Student: The target is a DUF370 domain-containing protein from Isachenkonia alkalipeptolytica: MKKGYNSKIGGNPLYIHLGGNAIVSSRDLLYIFDVKAFHQSKVNRELLRKMEAAGRVVTLEKGKSRSVIFIKRKNQPITIYYSPITAFTLLRRRNQYK

The starting binder is an antibody Fv: VH: QVQLQESGPGLVKPSETLSLTCTVSGGSISSSNSDWGWIRQPPGKGLEWIGSISNKGSTSYNPSLKSRVTISVDTSKNQFSLKMNSMTAADTAVYYCAREPTPTPNPDGPPVKGIFDYWGQGTLVTVSS VL: QSALTQPPSVSGAPGQRVAISCTGSSADDGYGTVIHWYQQLPRTAPKLLIYGEKRRASGVPDRFSGSQSGTSASLVITGLQPEDEADYFCQSYNYATDSTVFGTGTKVTVL

Computed backbone of the complex, before any changes:
């Protein structure tokens, strides 16, 4: 499969596979964090707690997670995904035309 | 309604391997959006999570126990199992199996990861020569 | 490294209010996750009581309530009844490691 051959606008893919069964629009992807870097911040840990209490945290696969992904859909609150895929790999998927 | 029941020997000799099985009824491991856990409690003491397993066989373990614990699942028998090597007197405890539902983004209330909503009755395992 | 500390015991007379604290370490208190609570009646398996910080499990009376601010959580029992005499455990889940820790446990005695 040739990655540089996409039907998307601007050369970025329209959709990105986050792991598990989760496929999201690239326009909705706000942030990708390495999981260890995310959890070193007290502000991020408090945000996690609030988002978890609101039911907005999703674990994509059982086991250790490698990345934390923020998704914002129009007119919806942010959802946080924990993914077994590294932040480096997800960033490459978002930017695969370069 | 999902029910869980532990089975296995109540007495284990020091240095030997504990083997326990949890039988699930009233629900299916293979079709459930849940993980399945083992928790233990020494007499008169607190709860200690041992580990959990998905219906696909993916595991997570308590880091303090990981070197001597194996959890496995047999979806055809609707069972999951615990093996713990090198048992000592400190491992004497009631062993529970429990269901750990895996939430989906779902409107019936905010789902949360990591709770144990159904528990077996527990089985006492004594480690004694 | 997550540790959840609870007082070993609390007591109250029937009808009174008791509170049970659950405090995580600031360094890795389950990575800032919500705290869940379990009731364990004598010689029985634990039962989910409060989840998602303050939500009651099915069949739990409204005299049980949970709250959380930062790394500290509290379970409050108002109108204490003799049947509330039990052990209570808090619990958190670590999303990064896919692991669980239980608190040290609190015995509630009804005087």
């Amino acid at each position: 499969m040739k990655k540089g051959y996409n039907s998307k606008i601007g050369g970025n893919p329209l959709y990105i596979h986050l792991g598990g069964n989760a496929i999201v629009s690239s326009r909705d992807l706000l942030y990708i964090f390495d999981v260890k870097a995310f959890h070193q911040s007290k502000v991020n840990r408090e945000l996690l707690r609030k988002m978890e209490a609101a039911g907005r945290v999703v674990t994509l696969e059982k086991g250790k997670s490698r990345s934390v992904i923020f998704i914002k859909r129009k007119n919806q609150p942010i959802t946080i995904y924990y993914s077994p895929i590294t932040a480096f790999t997800l960033l490459r998927r978002r930017n695969q035309y370069k | 309604q999902v029910q869980l029941q532990e089975s296995g020997p109540g007495l284990v000799k020091p240095s030997e391997t504990l083997s326990l099985t949890c039988t699930v009824s009233g629900g299916s491991i293979s079709s459930s959006n849940s993980d399945w856990g083992w928790i233990r409690q020494p007499p008169g003491k607190g709860l200690e999570w041992i580990g959990s397993i998905s219906n696909k066989g993916s595991t997570s373990y308590n880091p303090s126990l990981k070197s001597r614990v194996t959890i496995s699942v047999d979806t055809s028998k609707n069972q999951f199992s615990l093996k713990m090597n090198s048992m000592t007197a400190a491992d004497t405890a009631v062993y529970y199996c429990a269901r750990e539902p895996t939430p989906t983004p779902n409107p019936d209330g905010p789902p949360v990861k990591g709770i144990f909503d159904y528990w077996g009755q527990g089985t006492l395992v004594t480690v004694s020569s | 490294q997550s540790a959840l500390t609870q007082p070993p015991s609390v007591s109250g007379a029937p009808g009174q209010r008791v509170a049970i604290s659950c405090t995580g370490s600031s360094a890795d208190d389950g990575y800032g996750t919500v705290i869940h609570w379990y009731q364990q009646l004598p010689r029985t398996a634990p039962k989910l009581l409060i989840y998602g910080e303050k939500r009651r499990a099915s069949g739990v009376p409204d005299r049980f309530s949970g709250s959380q601010s930062g790394t500290s959580a509290s379970l409050v029992i108002t109108g204490l009844q003799p049947e509330d005499e039990a052990d209570y455990f808090c619990q958190s889940y670590n999303y990064a490691t896919d692991s669980t820790v239980f608190g040290t446990g609190t015995k509630v005695t009804v005087l």

Where do they meet?

Tutor: All the structures and binding outcomes we discuss are computed, not measured. H: and L: mark the antibody's heavy and light chains, each numbered sequentially; residues without a prefix are the target's.

The light chain lies against a helix bearing R49, E52 and A53, and reaches the strand residues V57 and Y82. Both chains meet the loop from K62 to S65, where H:D35, H:S58, H:S60 and L:D98 surround K62.

Student: Is the variant with H:I53D and L:G32Y a gain or a loss for binding?

Tutor: A large predicted loss. H:I53 only grazes K62, while L:G32 in CDR-L1 forms a backbone hydrogen bond with R49. The variant has no reliable placement on the target. Tyrosine might crowd the helix, or aspartate might unsettle CDR-H2, but their effects can't be separated.

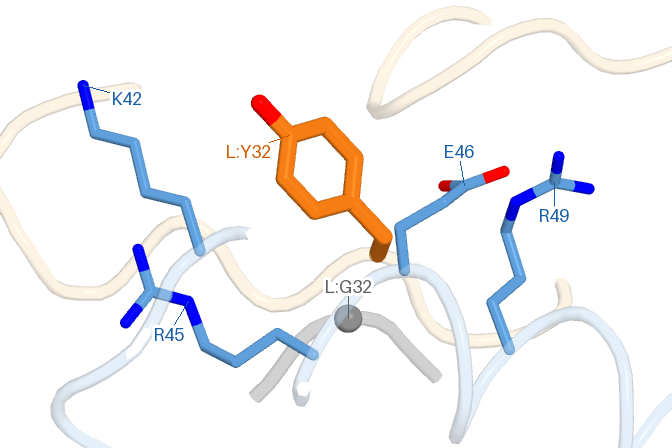
L:G32Y is shown near K42, R45, E46 and R49, with the old residue gray, the new one orange and the target's residues blue. Throughout, dashed lines are the polar contacts of just the one model drawn; the text goes by what most predictions agree on, which may be fewer bonds.

Student: Do H:P110G, L:Y95R and L:D98N make a weaker or stronger partner?

Tutor: Weaker, the prediction suggests. Position H:110 has no lasting contact either way. In CDR-L3, L:Y95 rests against E52, V57 and Y82; arginine keeps the latter two, forms a salt bridge with E52 and hydrogen bonds to T59. But L:N98 gives up aspartate's salt bridge to K62 and its hold on G63. The antibody shifts, losing backbone hydrogen bonds at E52 and S65, so the new contacts seem insufficient compensation.

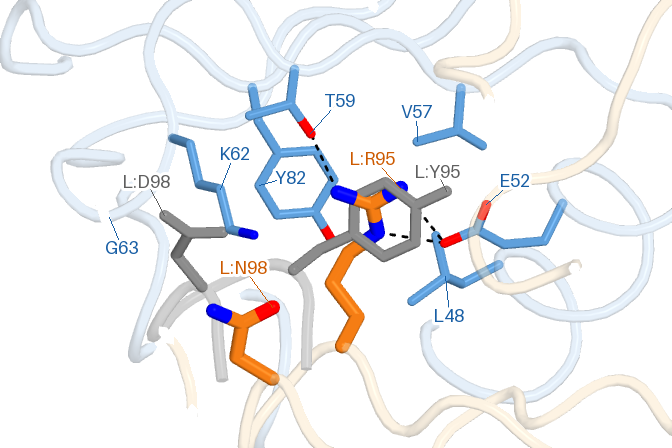
L:Y95R and L:D98N appear with E52, V57, T59, K62, G63 and Y82.

Student: Should I expect H:K113E to boost binding?

Tutor: No, expect a steep decline. H:K113 in CDR-H3 sits near the similarly charged K62. Glutamate removes that repulsion, touches V58 and hydrogen bonds to T59. However, the antibody moves: H:S58 and H:S60 let go of K62, and L:V34 loses its hydrogen bond to E52. A sensible local charge swap apparently disturbs the wider fit.

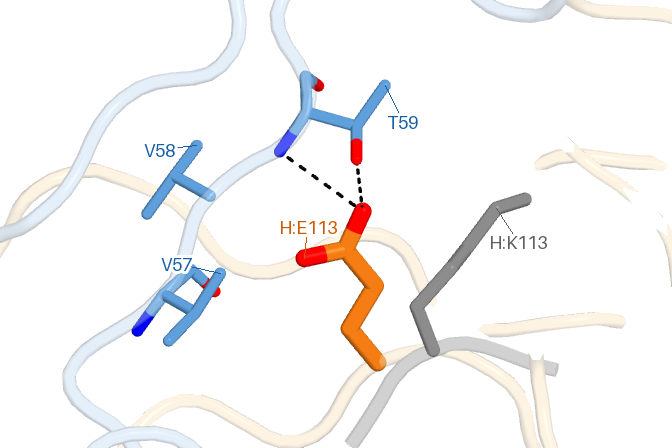
H:K113E is shown beside V57, V58 and T59.

Student: Is L:Y95H with L:T97K a neutral change?

Tutor: Yes, roughly neutral as modelled, so the starting design remains the best design so far. Histidine preserves tyrosine's packing against E52, V57 and Y82 and adds hydrogen bonds to E52 and T59, suggesting another polar ring can serve here. Either residue at L:97 merely brushes K64.

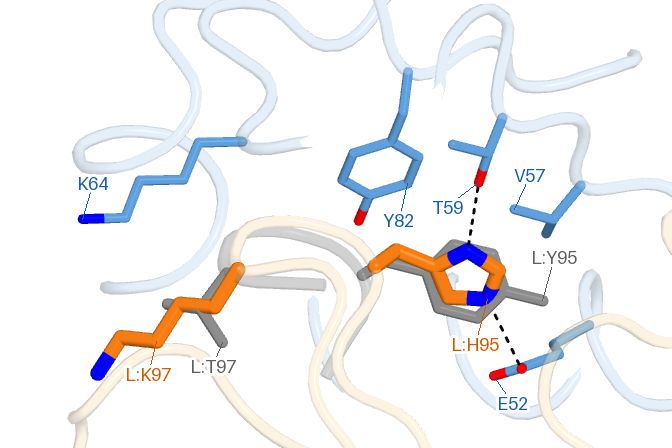
L:Y95H and L:T97K appear with E52, V57, T59, K64 and Y82.

Student: Would a variant with only L:D98N lose grip on the target?

Tutor: Yes, its predicted grip loosens greatly, leaving no dependable binding arrangement. Aspartate pairs with K62 and hydrogen bonds to the backbone of G63. Asparagine is nearly the same size but uncharged, which points to the charge as important. The contacts don't establish why the earlier variant containing this swap suffers less.

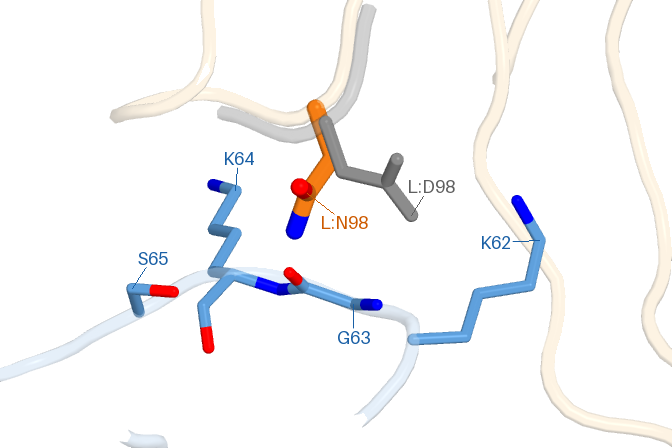
L:D98N is overlaid on the earlier design's pose, beside K62, G63, K64 and S65.

Student: In your view, is H:S60T a gain or a loss?

Tutor: Seemingly a loss, by the prediction. This CDR-H2 serine hydrogen bonds to K62, whereas threonine only leans against it, and the backbone bond between L:A96 and S65 also disappears. Threonine still has a hydroxyl, but its extra methyl may spoil the geometry.

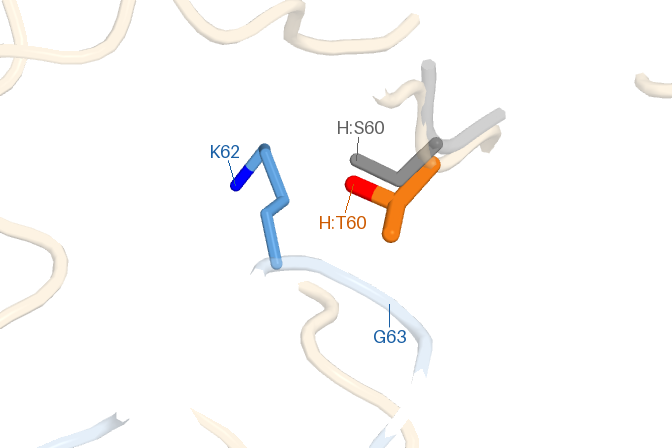
H:S60T is shown next to K62 and G63.

Student: Is the variant with H:I53Y and H:S54Y a weaker or stronger partner?

Tutor: Much weaker, it appears from the modelling. Both original CDR-H2 residues skim K62, and the variant finds no convincing position. Two bulky rings may crowd the lysine's surroundings or distort the antibody's loop.

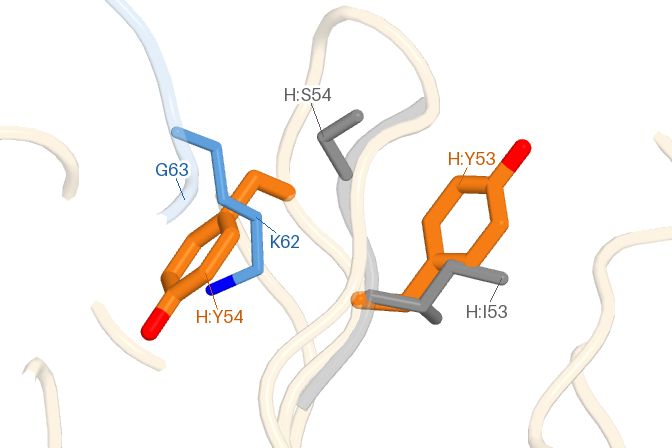
H:I53Y and H:S54Y are overlaid on the earlier design's pose, near K62 and G63.

Student: Should I expect a boost from H:K113E together with H:I115N?

Tutor: No, expect a sharp drop. The charge near K62 is reversed again, and now no trustworthy complex emerges. H:I115 has no persistent target contact, though it might support CDR-H3. Since H:K113E does badly alone, asparagine's share is unclear.

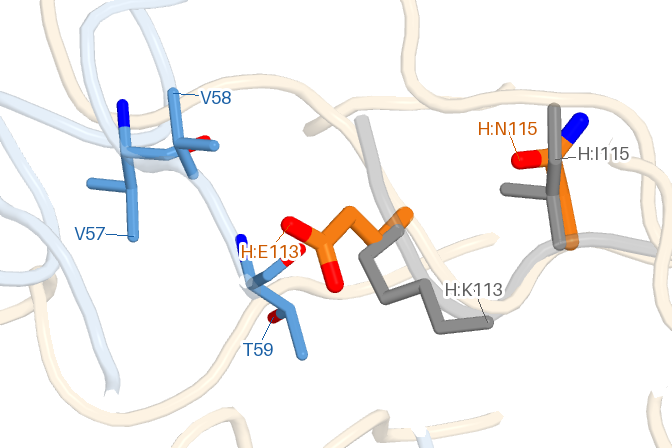
H:K113E and H:I115N are overlaid on the earlier design's pose, with V57, V58 and T59.

Student: Is L:R55Y neutral as far as binding goes?

Tutor: No, it's predicted to be beneficial, and this becomes the best design so far. The CDR-L2 arginine hardly reaches A53, and tyrosine makes no stable contact itself. The gains lie in CDR-H3, where H:P110 now meets A53 and H:P111 meets G55. The benefit is probably indirect, perhaps through how neighboring loops settle.

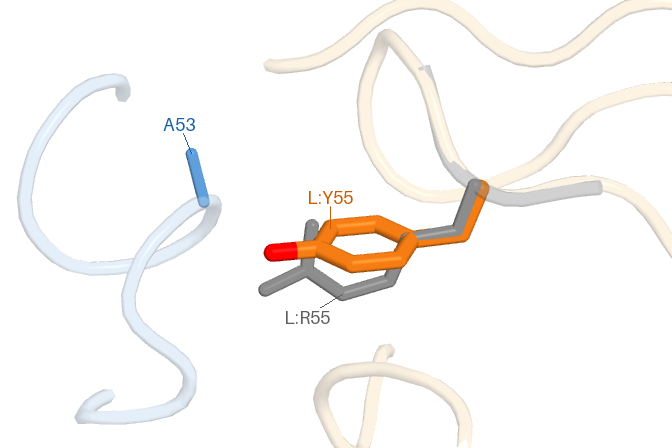
L:R55Y is shown with A53.

Student: If H:D108N, H:K113D and L:G30D were added to that design, would it lose grip?

Tutor: Yes, its computed grip loosens drastically, with no clear placement. Beforehand, H:D108 has no regular contact, H:K113 lies against T59 near K62, and L:G30 grazes H39. Another acid at H:113 is a plausible culprit, though the other swaps may contribute.

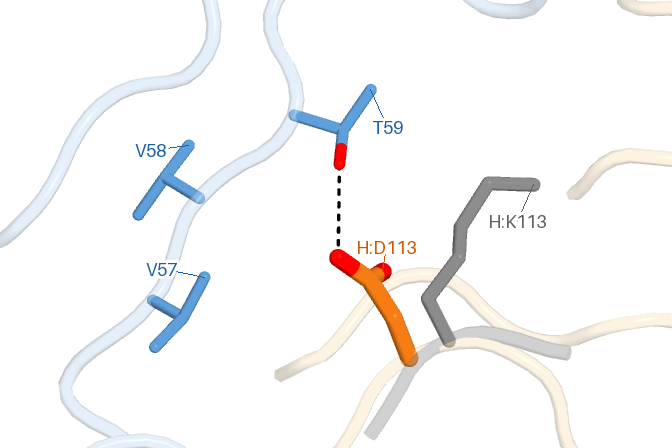
H:K113D appears beside V57, V58 and T59.

Student: Would you call L:G30D with L:D98T a gain or a loss?

Tutor: A heavy predicted loss. L:G30 has just its glancing contact with H39, but replacing L:D98 removes a negative partner for K62. The variant can't be placed with confidence, and this pair alone doesn't tell us which swap is responsible.

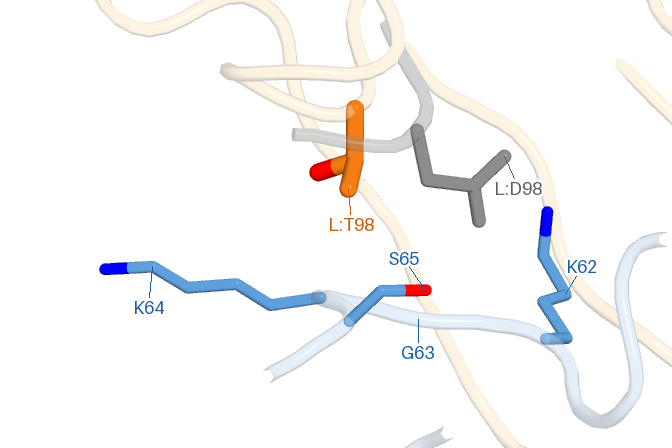
L:D98T is overlaid on the earlier design's pose, near K62, G63, K64 and S65.

Student: Does L:D98T by itself make a weaker or stronger partner?

Tutor: Far weaker in the prediction, again without a settled position, so the damage doesn't require L:G30D. Threonine, like asparagine, can hydrogen bond but cannot form the salt bridge to K62. That strengthens the case for a negative charge here.

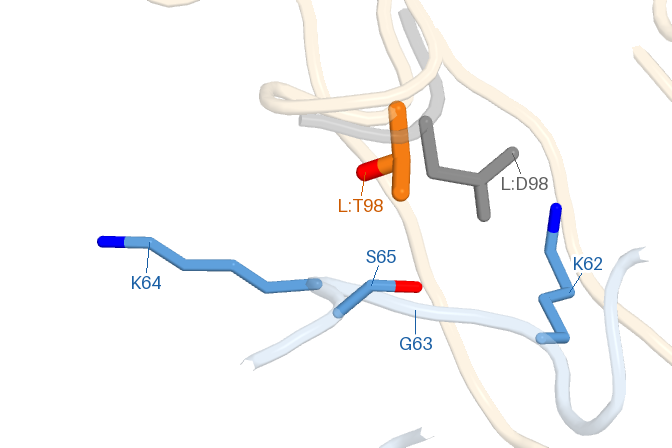
L:D98T alone is laid onto the earlier design's pose, alongside K62 through S65.

Student: Should I expect H:T102R, L:G32I and L:V34I to boost binding?

Tutor: Yes, a boost is predicted, and all three join L:R55Y in the best design so far. Neither residue at H:102 engages the target steadily, and L:I32 lacks even glycine's faint touch on R49. Going in, L:V34 rests against E52 and A53, with a backbone hydrogen bond to E52. Isoleucine doesn't show that bond here, but its longer side chain also covers R49. Nearby, L:Y31 gains contact with H39 and L:T33 hydrogen bonds to E52. CDR-L1 seems to fit better, though the swaps share the credit.

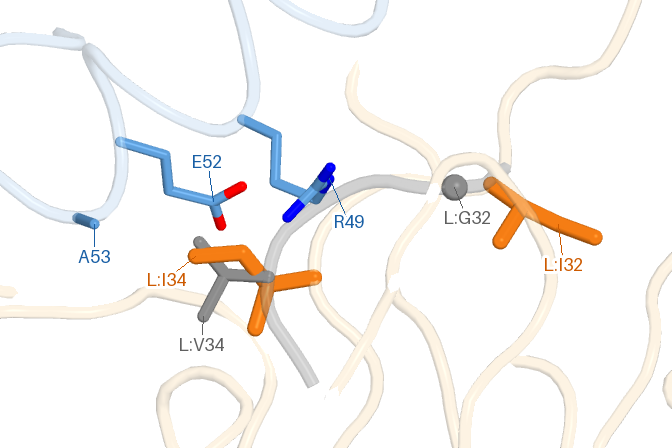
L:V34I and L:G32I appear with R49, E52 and A53.

Student: Is adding H:P110V and L:G30Q a neutral change?

Tutor: No, it's modelled as beneficial, and both carry forward. Where glycine only skims H39 and R45, L:Q30 nestles against both and makes a backbone hydrogen bond with H39. In CDR-H3, valine gives up proline's contact with A53 and H:P111 leaves G55, while H:V112 meets E52. Glutamine's reach is an appealing explanation, but neither swap is isolated.

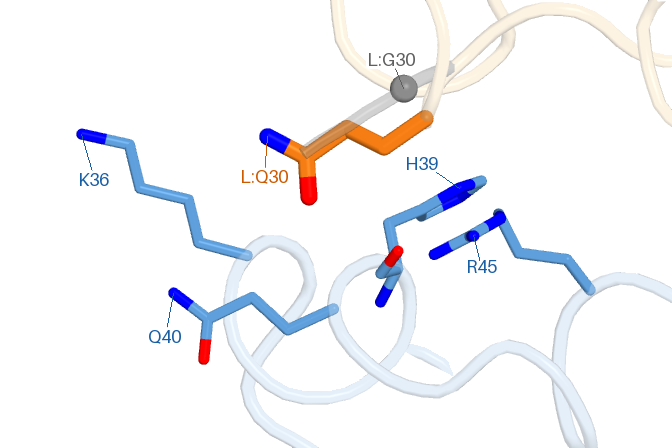
L:G30Q is shown among K36, H39, Q40 and R45.

Student: Would the variant with L:Y93R and L:Y95F lose grip?

Tutor: Yes, its grip is expected to loosen considerably. In the best design so far, L:Y95 hydrogen bonds to E52. Phenylalanine keeps the ring's packing and adds L48, but has no hydroxyl for that bond. L:R93 hydrogen bonds to T59, where tyrosine has no firm contact. Meanwhile, K62 loses its bonds to H:S60 and L:D98, possibly because the added positive charge disturbs that cluster.

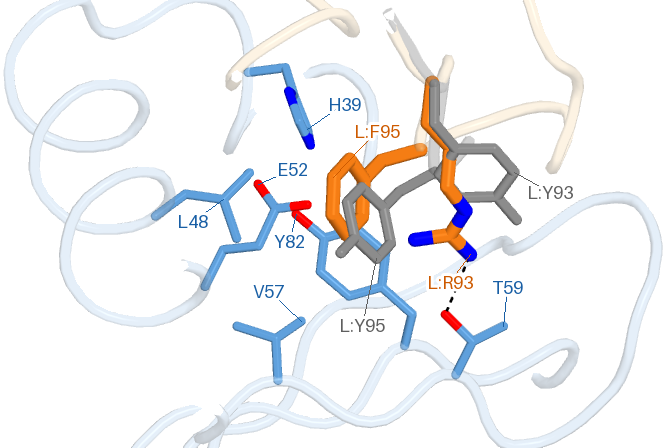
L:Y93R and L:Y95F appear with L48, E52, V57, T59 and Y82.

Student: Are H:S60F, L:I34F and L:T97S together a gain or a loss?

Tutor: Seemingly a loss, as computed. H:F60 trades serine's hydrogen bond for packing against K62 and G63. L:F34 covers the same helix residues as isoleucine but lacks the backbone bond to E52, which is present again in the best design so far. L:S97 drops a marginal contact with K64. H:E100 gains a salt bridge to K62 and H:K113 exchanges packing for hydrogen bonds, yet H:D35 and H:S58 stop pressing against K62. The large rings may force a less favorable arrangement.

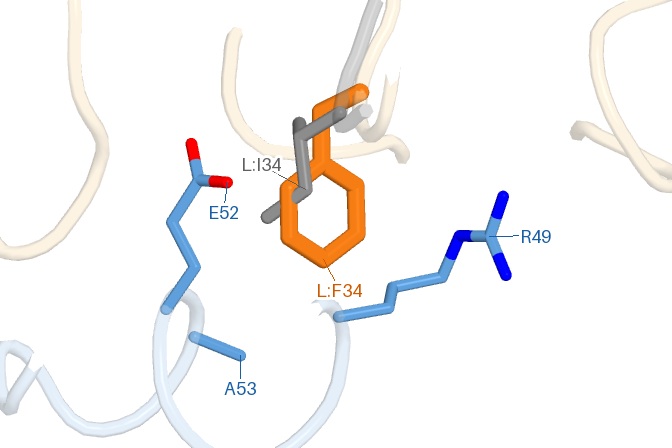
L:I34F is shown against R49, E52 and A53.

Student: Is the L:I34V variant a weaker or stronger partner?

Tutor: Weaker, the modelling suggests. Valine retains R49, E52 and the backbone hydrogen bond but loses A53, and H:K113 comes away from T59. This single reversal supports a real role for isoleucine in the prediction, probably because its extra carbon fills space against the helix.

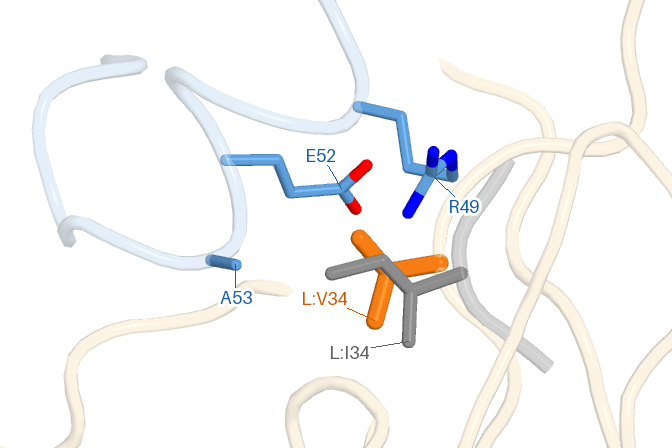
L:I34V appears beside R49, E52 and A53.

Student: Which design is best overall?

Tutor: The one carrying H:T102R, H:P110V, L:G30Q, L:G32I, L:V34I and L:R55Y. It is predicted to bind far better than the start, with a confidently modelled interface: VH: QVQLQESGPGLVKPSETLSLTCTVSGGSISSSNSDWGWIRQPPGKGLEWIGSISNKGSTSYNPSLKSRVTISVDTSKNQFSLKMNSMTAADTAVYYCAREPRPTPNPDGVPVKGIFDYWGQGTLVTVSS VL: QSALTQPPSVSGAPGQRVAISCTGSSADDQYITIIHWYQQLPRTAPKLLIYGEKYRASGVPDRFSGSQSGTSASLVITGLQPEDEADYFCQSYNYATDSTVFGTGTKVTVL

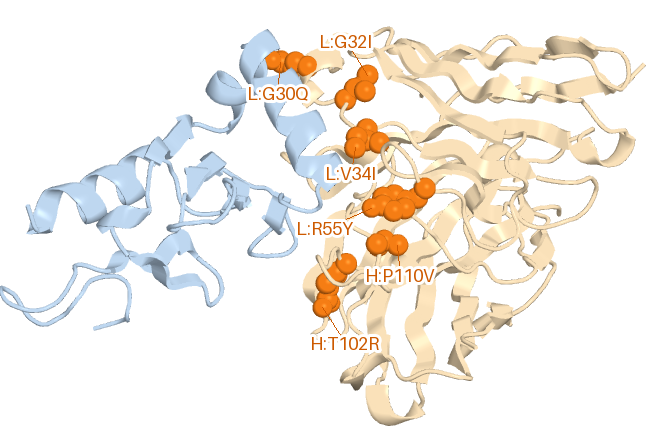
The whole final complex shows the target in pale blue and the binder in pale orange, with side chains that differ from the start as orange spheres.

Student: What does this target want from a binder?

Tutor: The predictions favor acids and small polar residues around K62: salt bridges from H:D35 and L:D98, with serines at H:58 and H:60. Against R49, E52 and A53, they favor isoleucine at L:34 over the smaller valine. A ring that can hydrogen bond, tyrosine or apparently histidine, suits L:95 beside E52, V57 and Y82. L:Q30 and L:Y31 extend the interface to H39, L:T33 bonds to E52, and tyrosine at L:55 seems to help indirectly.

They argue against neutralizing L:D98, putting an acid at H:113 or enlarging H:S60. Less certainly, since those swaps come in combinations, they discourage bulky rings at H:53, H:54, L:32 and L:34, and arginine at L:93 or L:95. Above all, they favor adding contacts along the helical surface while leaving the bonds around K62 intact.